# Editing a nanobody against a two-component transcriptional regulator

The target is a two-component transcriptional regulator from Acetobacteraceae.

Target sequence: MPDRVSVLLVEDDFLIRACLAEFLQDQDLVVHEADSQAEALLHLDSTAPVSVVITDISLPDGDGRAVAQHARARRPTMPVIYISGYGDTVAREHDAFSRFISKPYSMRDVLDAVRALTQAAPARQ

Starting nanobody, numbered sequentially along the chain: QLQLVESGGGLVQAGGSMRLSCAASRNVYGELVGWHRQAPGKQRELVAKIRLTRTSYADSVKGRFTISRDNTKNTVYLQMNSLKVEDTAVYYCAAVPASTMLKYWGQGTQVTVSS

All structures and binding outcomes here are computed predictions, not measurements.

## Serine 99 and threonine 100 to aspartate

In the binder's CDR3 loop, Ser99 grazes the target's Tyr105 and Ser106, while Thr100 rests on target Pro104 and shares a backbone hydrogen bond with Tyr105. How would binding shift if both became aspartate?

Prediction: It would probably strengthen, and this becomes the best design so far.

Asp99 still only grazes the target, and Asp100 keeps the backbone bond but loses the packing. Elsewhere, binder Arg51 and Val96 gain contact with target Phe23 and Cys19, respectively, while binder Arg54 loses a salt bridge to target Glu22. A better overall seating may explain the gain, but neither edit can be credited alone.

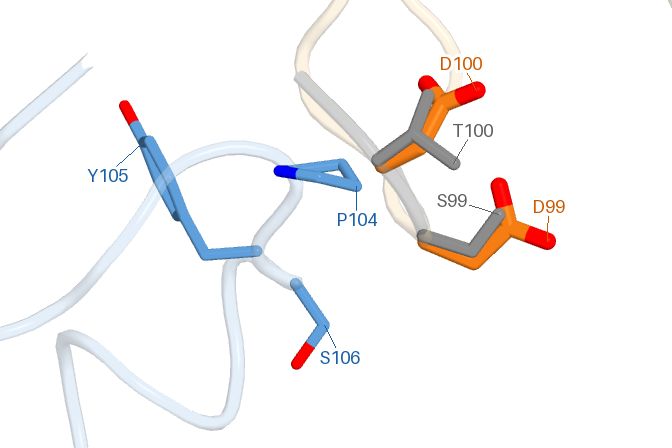
Serine 99 and threonine 100 to aspartate beside target Pro104, Tyr105 and Ser106, with old side chains gray, new ones orange and target residues blue. Dashes in these pictures mark polar contacts in a single prediction; the discussion ignores those that don't recur across predictions.

## Arginine 54 to tyrosine, alanine 94 to arginine

Binder Arg54, in CDR2, lies against target Glu22 and forms a salt bridge with Asp26. Ala94, in CDR3, brushes target Leu15. Would tyrosine at 54 and arginine at 94 hurt how the binder sticks?

Prediction: Yes, they are expected to hurt badly, and both are dropped.

The design has no reliable modelled position on the target. Tyrosine removes a positive charge facing acidic residues, and arginine puts a bulky charge near a leucine, so either could be responsible.

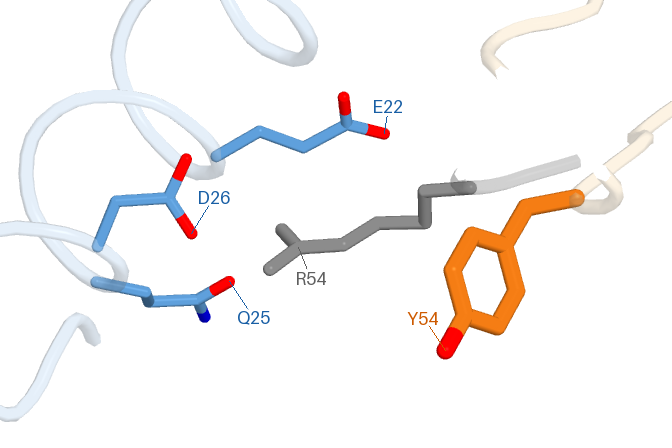
Arginine 54 to tyrosine, with target Glu22, Gln25 and Asp26.

## Serine 56 to asparagine

Binder Ser56, in CDR2, makes no lasting contact with the target. What happens to predicted affinity when it becomes asparagine?

Prediction: It holds about steady, and serine stays.

Asn56 does not engage the target either, which probably explains why this exchange of small polar side chains matters little.

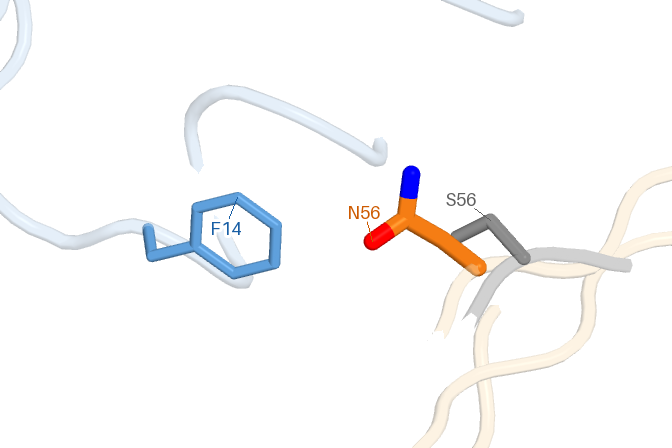
Serine 56 to asparagine, with target Phe14.

## Leucine 102 to lysine

Binder Leu102, in CDR3, leans on target Pro104. Would a design with lysine here improve on the best so far?

Prediction: No, it is likely a lateral move, so leucine stays.

Lys102 leaves Pro104 and just reaches target Ile16. The leucine's contact seems dispensable in this setting.

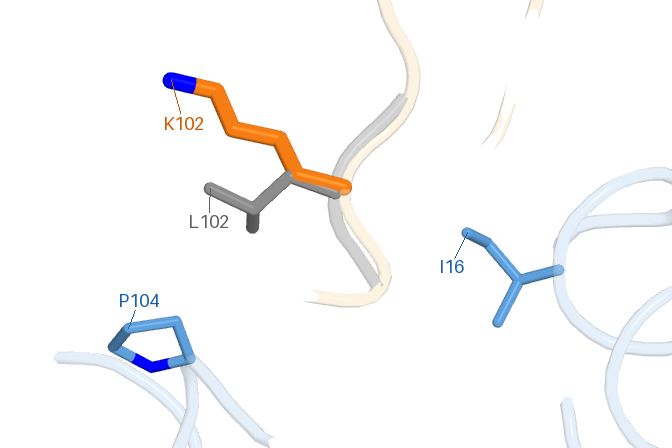
Leucine 102 to lysine, with target Ile16 and Pro104.

## Leucine 32 to glutamine

Binder Leu32, in CDR1, covers Leu15, Ala18 and Cys19 on a target helix. How would binding shift with glutamine in its place?

Prediction: It would likely weaken, so the edit is set aside.

Gln32 still meets Leu15 and Cys19 and adds a hydrogen bond to target Glu22. However, it lets go of Ala18, and binder Arg51 stops packing against target Glu22 and Phe23. A polar amide is probably a poor cover for this nonpolar patch, even with the extra bond.

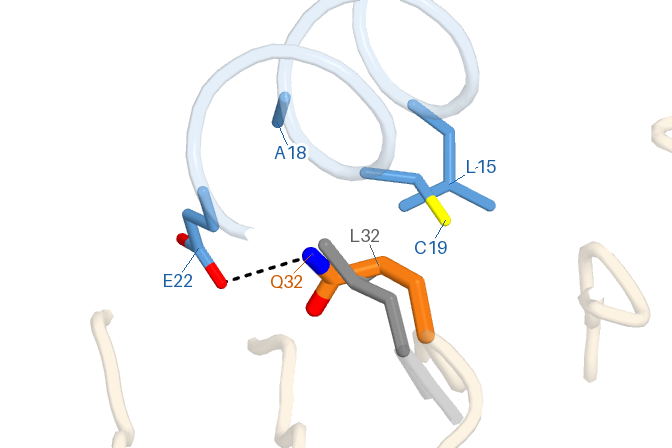
Leucine 32 to glutamine, with target Leu15, Ala18, Cys19 and Glu22.

## Aspartate 100 to phenylalanine, lysine 103 to threonine

Binder Asp100 bonds through its backbone to target Tyr105. The binder's Lys103, also in CDR3, lies along target Leu15 and Asp13, forming a salt bridge with the latter. Would phenylalanine at 100 and threonine at 103 hurt binding?

Prediction: Yes, they are predicted to hurt, and neither is kept.

Phe100 rests on target Pro104 without the backbone bond, and Thr103 offers Asp13 only a hydrogen bond. Giving up the charge pair is a plausible cost, though the two edits cannot be separated.

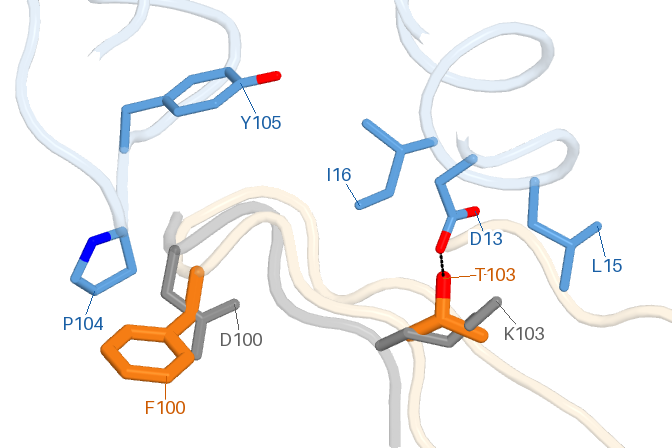
Lysine 103 to threonine and aspartate 100 to phenylalanine, with target Asp13, Leu15, Pro104 and Tyr105.

## Arginine 51 to glutamine

Binder Arg51, in CDR2, stretches over target Glu22 and Phe23 and makes a salt bridge with Asp26. How does predicted affinity respond to glutamine here?

Prediction: It falls, so arginine stays.

Gln51 only skims Glu22, and the salt bridge is gone. This acidic part of the helix appears to need the reach and positive charge that glutamine lacks.

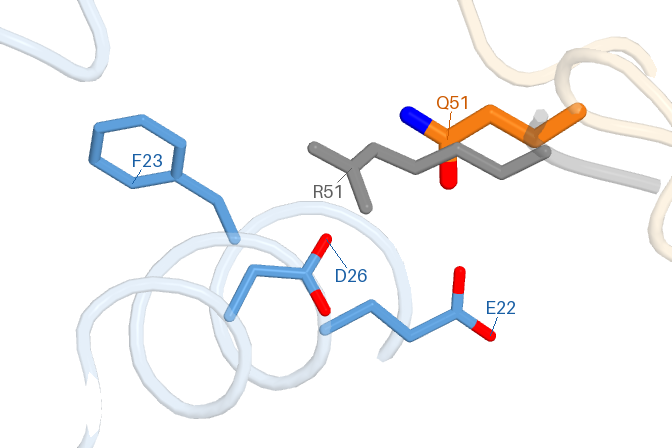
Arginine 51 to glutamine, with target Glu22, Phe23 and Asp26.

## Leucine 32 to methionine

Binder Leu32 sits against target Leu15, Ala18 and Cys19. Would switching to methionine give a better design?

Prediction: Yes, a modelled improvement, and this becomes the best design so far.

Met32 touches the same residues. Binder Arg54 regains its salt bridge to target Glu22, while some packing elsewhere disappears, so the contacts give no clear explanation. Methionine stays nonpolar, unlike glutamine, and its flexible, unbranched chain may follow the helix surface better than leucine does.

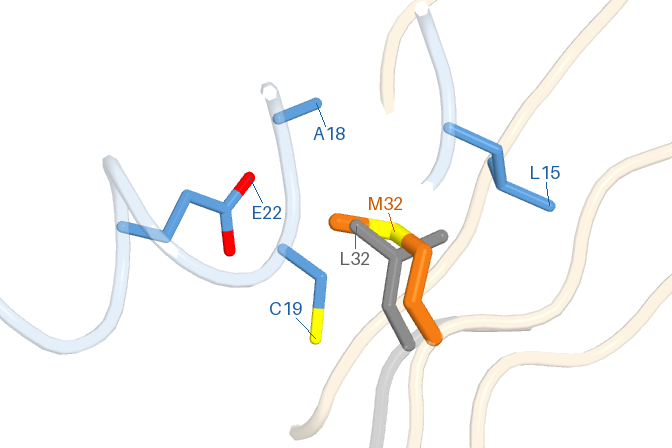
Leucine 32 to methionine, with target Leu15, Ala18, Cys19 and Glu22.

## Valine 28 to phenylalanine, tyrosine 29 to lysine, serine 56 to asparagine, alanine 98 to proline

Binder Val28 and Tyr29, in CDR1, have no consistent target contact, and neither does Ser56. Ala98, in CDR3, shares a backbone hydrogen bond with target Met107. How would binding shift with all four edits?

Prediction: It would probably strengthen, and all four join the best design so far.

Positions 28, 29 and 56 remain out of contact. Pro98 keeps the bond and also presses against Met107, while binder Met101 reaches target Ser106 and binder Leu102 reaches the target's Lys103. Proline may stiffen the loop in a useful shape, but its contribution is not isolated.

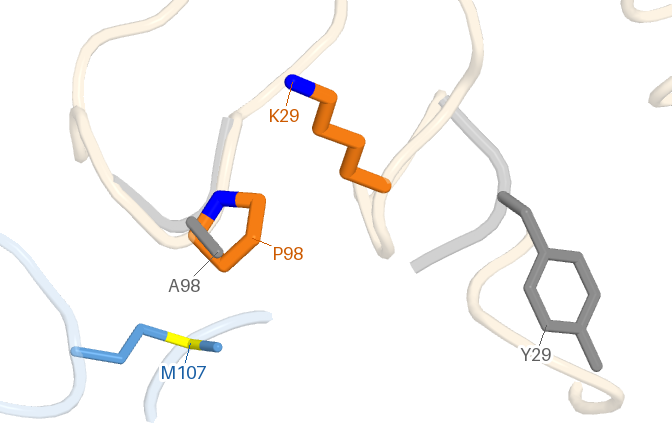
Alanine 98 to proline and tyrosine 29 to lysine, with target Met107.

## Methionine 32 to leucine, leucine 102 to lysine

Binder Met32 covers target Leu15, Ala18 and Cys19, and binder Leu102 contacts the target's Lys103 and Pro104. Would leucine at 32 and lysine at 102 loosen the binder's hold?

Prediction: Yes, they are expected to, and both are discarded.

Leu32 keeps the same partners, but Lys102 has no stable contact. Since lysine was neutral earlier, losing methionine is the likelier cause, although lysine could behave differently in this altered loop.

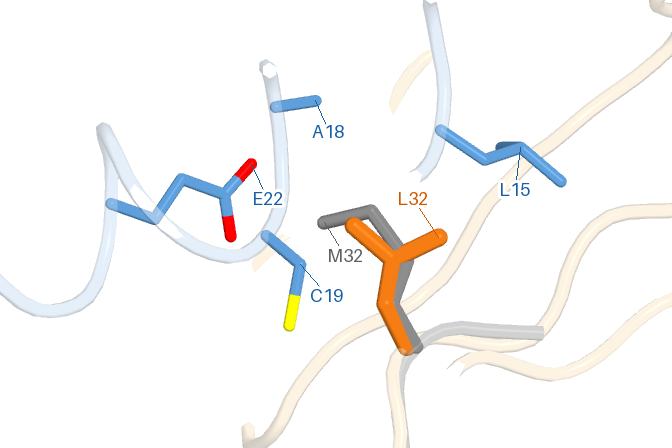
Methionine 32 to leucine, with target Leu15, Ala18, Cys19 and Glu22.

## Aspartate 100 to glutamate

In the best design so far, binder Asp100 only brushes target Pro104 and Tyr105. What does glutamate do to predicted affinity?

Prediction: It stays roughly level, and aspartate remains.

The longer Glu100 settles against Pro104 with the same charge, while binder Met101 and Leu102 lose some packing. These small changes may cancel out.

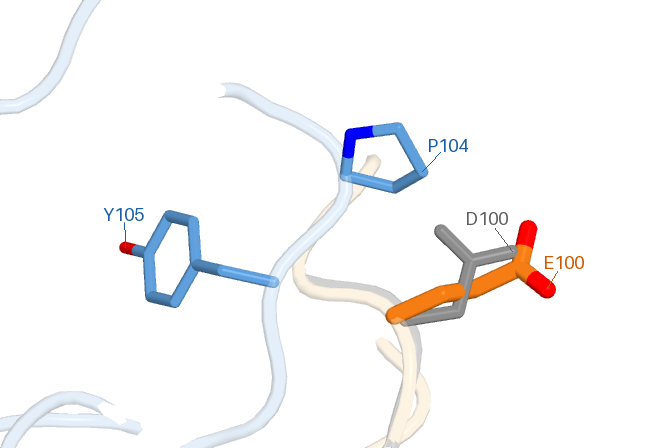
Aspartate 100 to glutamate, with target Pro104 and Tyr105.

## Methionine 32 to arginine, arginine 54 to asparagine

Binder Met32 lies on target Leu15, Ala18 and Cys19, while binder Arg54 forms salt bridges with target Glu22 and Asp26. Would arginine at 32 and asparagine at 54 improve the design?

Prediction: No, a large computed setback, and neither carries forward.

No trustworthy bound arrangement emerges, so there are no new contacts to read. Plausibly, a charge on the nonpolar patch and the loss of a charge beside the acidic one both do damage.

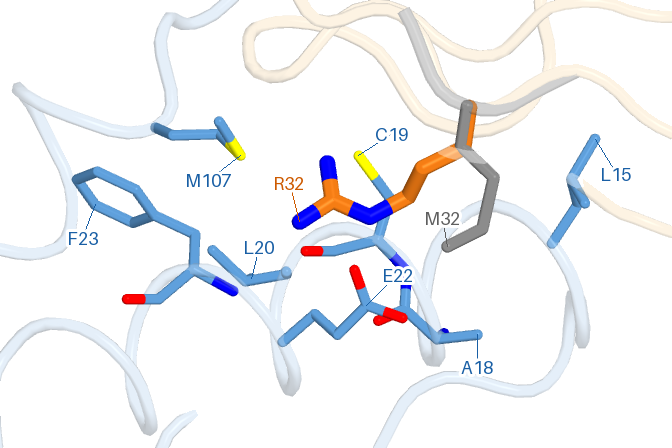
Methionine 32 to arginine, overlaid on the earlier design's pose, with target residues including Leu15, Ala18, Cys19 and Glu22.

## Arginine 54 and proline 98 to tyrosine

Binder Arg54 pairs with target Glu22 and Asp26, and binder Pro98 both touches and hydrogen bonds to target Met107. How would binding shift with tyrosine at both positions?

Prediction: It would likely weaken, so the best design so far stands.

Tyr98 preserves the Met107 interactions and adds target Cys19, whereas Tyr54 loses regular contact with the target. That points toward the missing salt bridges, though losing proline's rigidity could also matter.

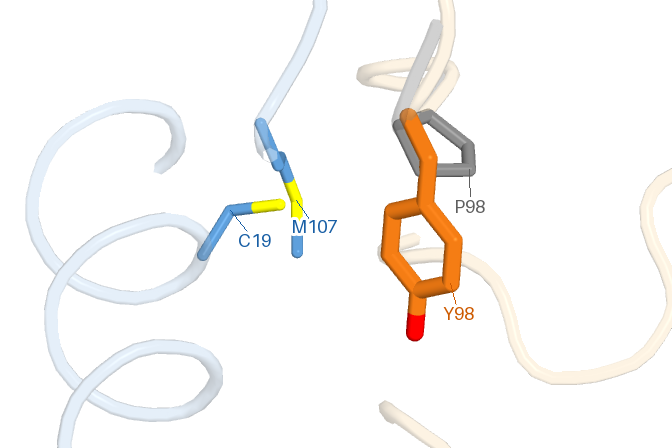
Proline 98 to tyrosine, with target Cys19 and Met107.

## Lysine 49 to phenylalanine, arginine 54 to tyrosine, valine 96 to leucine, aspartate 100 to tryptophan

In the binder's CDR2, Lys49 lies across target Phe14, Leu15 and Ala18, and Arg54 pairs with target Glu22 and Asp26. In CDR3, Val96 nestles against target Leu15, Ile16 and Cys19, and Asp100 skims target Pro104 and Tyr105. Would these four edits hurt binding?

Prediction: Yes, they are predicted to hurt severely, and all are dropped.

The binder can no longer be placed with confidence. Bulkier, greasier side chains may crowd the helix while the Arg54 salt bridges are lost, but no single edit can be blamed.

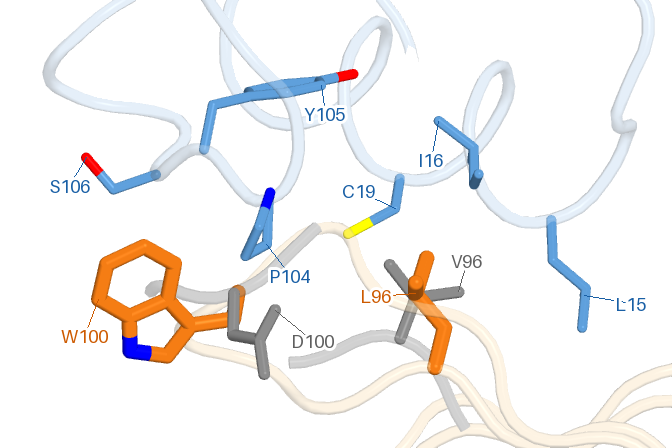
Valine 96 to leucine and aspartate 100 to tryptophan, with target Leu15, Ile16, Cys19 and Pro104 through Ser106.

## Lysine 49 to tyrosine, methionine 101 to tryptophan

Binder Lys49 contacts target Phe14, Leu15 and Ala18. Met101, in CDR3, fits between the target's helix (Cys19, Leu20) and loop (Tyr105 through Met107), with a backbone bond to Tyr105. How does predicted affinity change with tyrosine at 49 and tryptophan at 101?

Prediction: It falls sharply, and neither edit is kept.

The modelled complex is too uncertain to show contacts. A rigid tryptophan may not fit where methionine does, and the ring at 49 may add to the trouble.

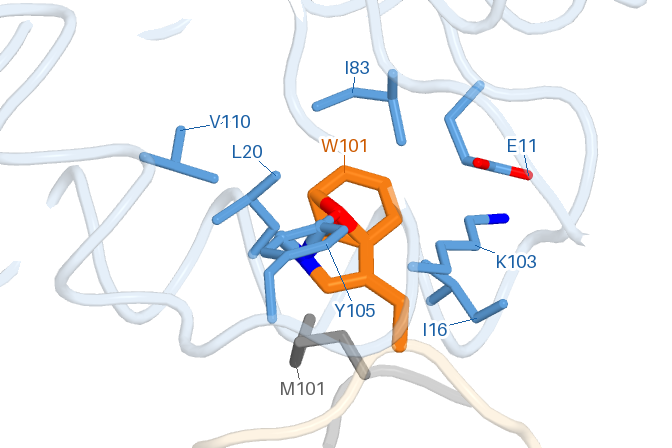
Methionine 101 to tryptophan, with target residues including Ile16, Leu20, Ile83 and Tyr105.

## Valine 96 to leucine, methionine 101 to threonine

Binder Val96 meets target Leu15, Ile16 and Cys19, while binder Met101 spans the target's helix and loop. Would leucine at 96 and threonine at 101 beat the best design so far?

Prediction: No, a major setback is expected, and both are set aside.

Again there is no dependable placement. Leucine may overfill a snug site, while short, branched threonine probably cannot replace methionine's packing.

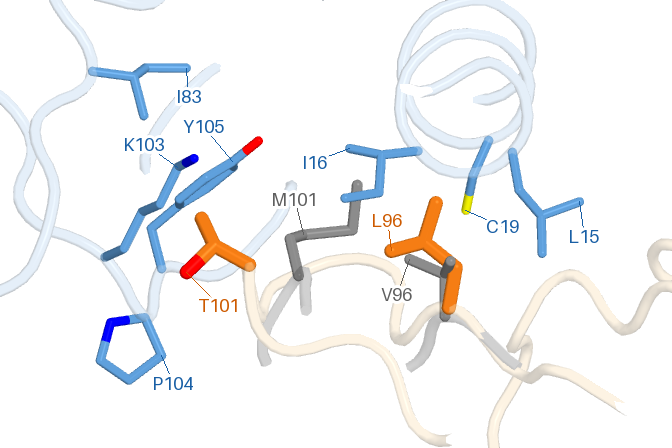
Methionine 101 to threonine and valine 96 to leucine, overlaid on the earlier design's pose, with target residues including Leu15, Ile16, Cys19 and Tyr105.

## Lysine 29 to tyrosine, methionine 32 to leucine, proline 98 to alanine, aspartate 100 to threonine

On the binder, Lys29 has no regular partner, Met32 covers target Leu15, Ala18 and Cys19, Pro98 holds target Met107, and Asp100 grazes target Pro104 and Tyr105. How would binding shift if all four returned to their starting residues?

Prediction: It would likely weaken, so none is reverted.

Thr100 recovers its Pro104 packing and Tyr105 backbone bond, Leu32 keeps the same partners, and Tyr29 stays clear. Ala98 retains only the backbone bond to Met107. The result fits the earlier preference for methionine at 32 and a possible role for proline.

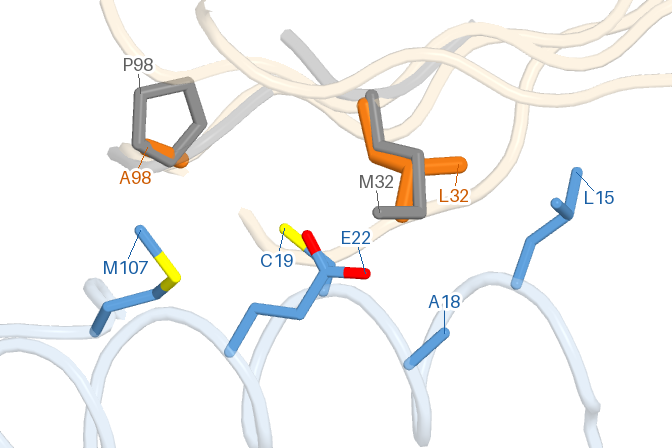
Methionine 32 to leucine and proline 98 to alanine, with target Leu15, Ala18, Cys19, Glu22 and Met107.

## Methionine 32 to leucine, proline 97 to valine, proline 98 to alanine, aspartate 99 to serine

Binder Met32 rests on the target helix and Pro98 on target Met107. Also in CDR3, Pro97 makes no lasting contact and Asp99 brushes target Tyr105 and Ser106. Would these four edits hurt how the binder sticks?

Prediction: Yes, they probably would, and they are discarded.

Each new residue keeps its predecessor's contacts, so these do not explain the result. Elsewhere, losses include the salt bridge from binder Arg54 to target Glu22. Removing both prolines may loosen the loop, on top of the cost of losing Met32.

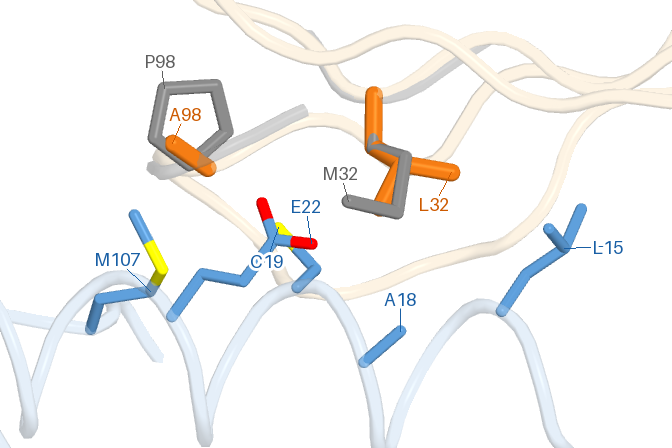
Methionine 32 to leucine and proline 98 to alanine, beside target Leu15, Ala18, Cys19, Glu22 and Met107.

## Arginine 54 to tyrosine, methionine 101 to glycine

Binder Arg54 pairs with target Glu22 and Asp26, and binder Met101 touches target Cys19, Leu20 and Tyr105 through Met107. What happens to predicted affinity with tyrosine at 54 and glycine at 101?

Prediction: It falls, and neither edit is adopted.

Tyr54 only skims the acidic pair, and Gly101 keeps just the backbone bond to Tyr105. Both losses probably count. Yet the binder still docks without a side chain at 101, which suggests that the steeper drops with tryptophan and threonine involve poor fit or their accompanying edits.

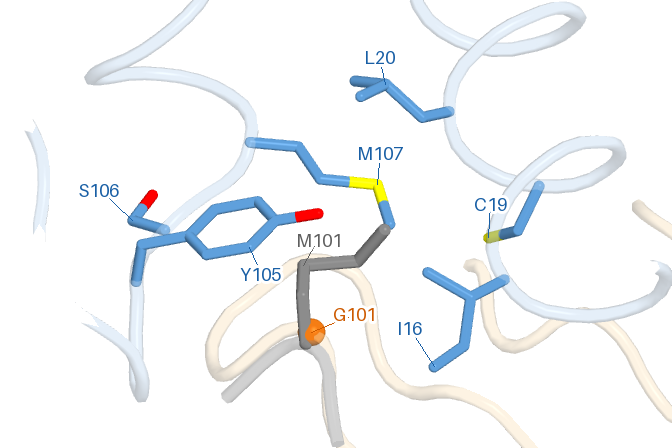
Methionine 101 to glycine, with target Ile16, Cys19, Leu20 and Tyr105 through Met107.

## The final design

The overall best design has seven edits: valine 28 to phenylalanine, tyrosine 29 to lysine, leucine 32 to methionine, serine 56 to asparagine, alanine 98 to proline, and serine 99 and threonine 100 to aspartate. It is predicted to bind far better than the start, with a confidently modelled interface.

Final sequence: QLQLVESGGGLVQAGGSMRLSCAASRNFKGEMVGWHRQAPGKQRELVAKIRLTRTNYADSVKGRFTISRDNTKNTVYLQMNSLKVEDTAVYYCAAVPPDDMLKYWGQGTQVTVSS

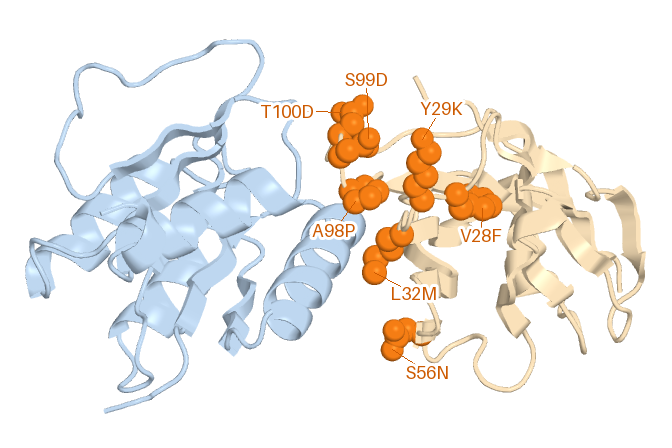
The whole final complex, with the target pale blue, the binder pale orange and side chains that differ from the start as orange spheres.

## What this target wants from a binder

The predictions favor well-fitted nonpolar side chains over the target helix from Leu15 to Leu20. At binder position 32, methionine does better than leucine, and leucine better than glutamine. Binder Val96 and Met101 complete this cover, and Lys49 lies across its edge, though these three are only ever edited alongside other positions.

Around that core, the predictions favor long, positive side chains: binder Arg51 and Arg54 facing target Glu22 and Asp26, and binder Lys103 facing target Asp13. Along the target loop, they favor a CDR3 that keeps backbone bonds to Tyr105 and Met107, possibly helped by proline at 98, with either acidic residue acceptable at 100.

The edits to avoid, by these predictions, are those that put a polar residue at binder position 32, remove the salt-bridging charges or replace Met101. Aromatic rings at 49 and leucine at 96 also deserve caution, since every design containing them is predicted to fare far worse.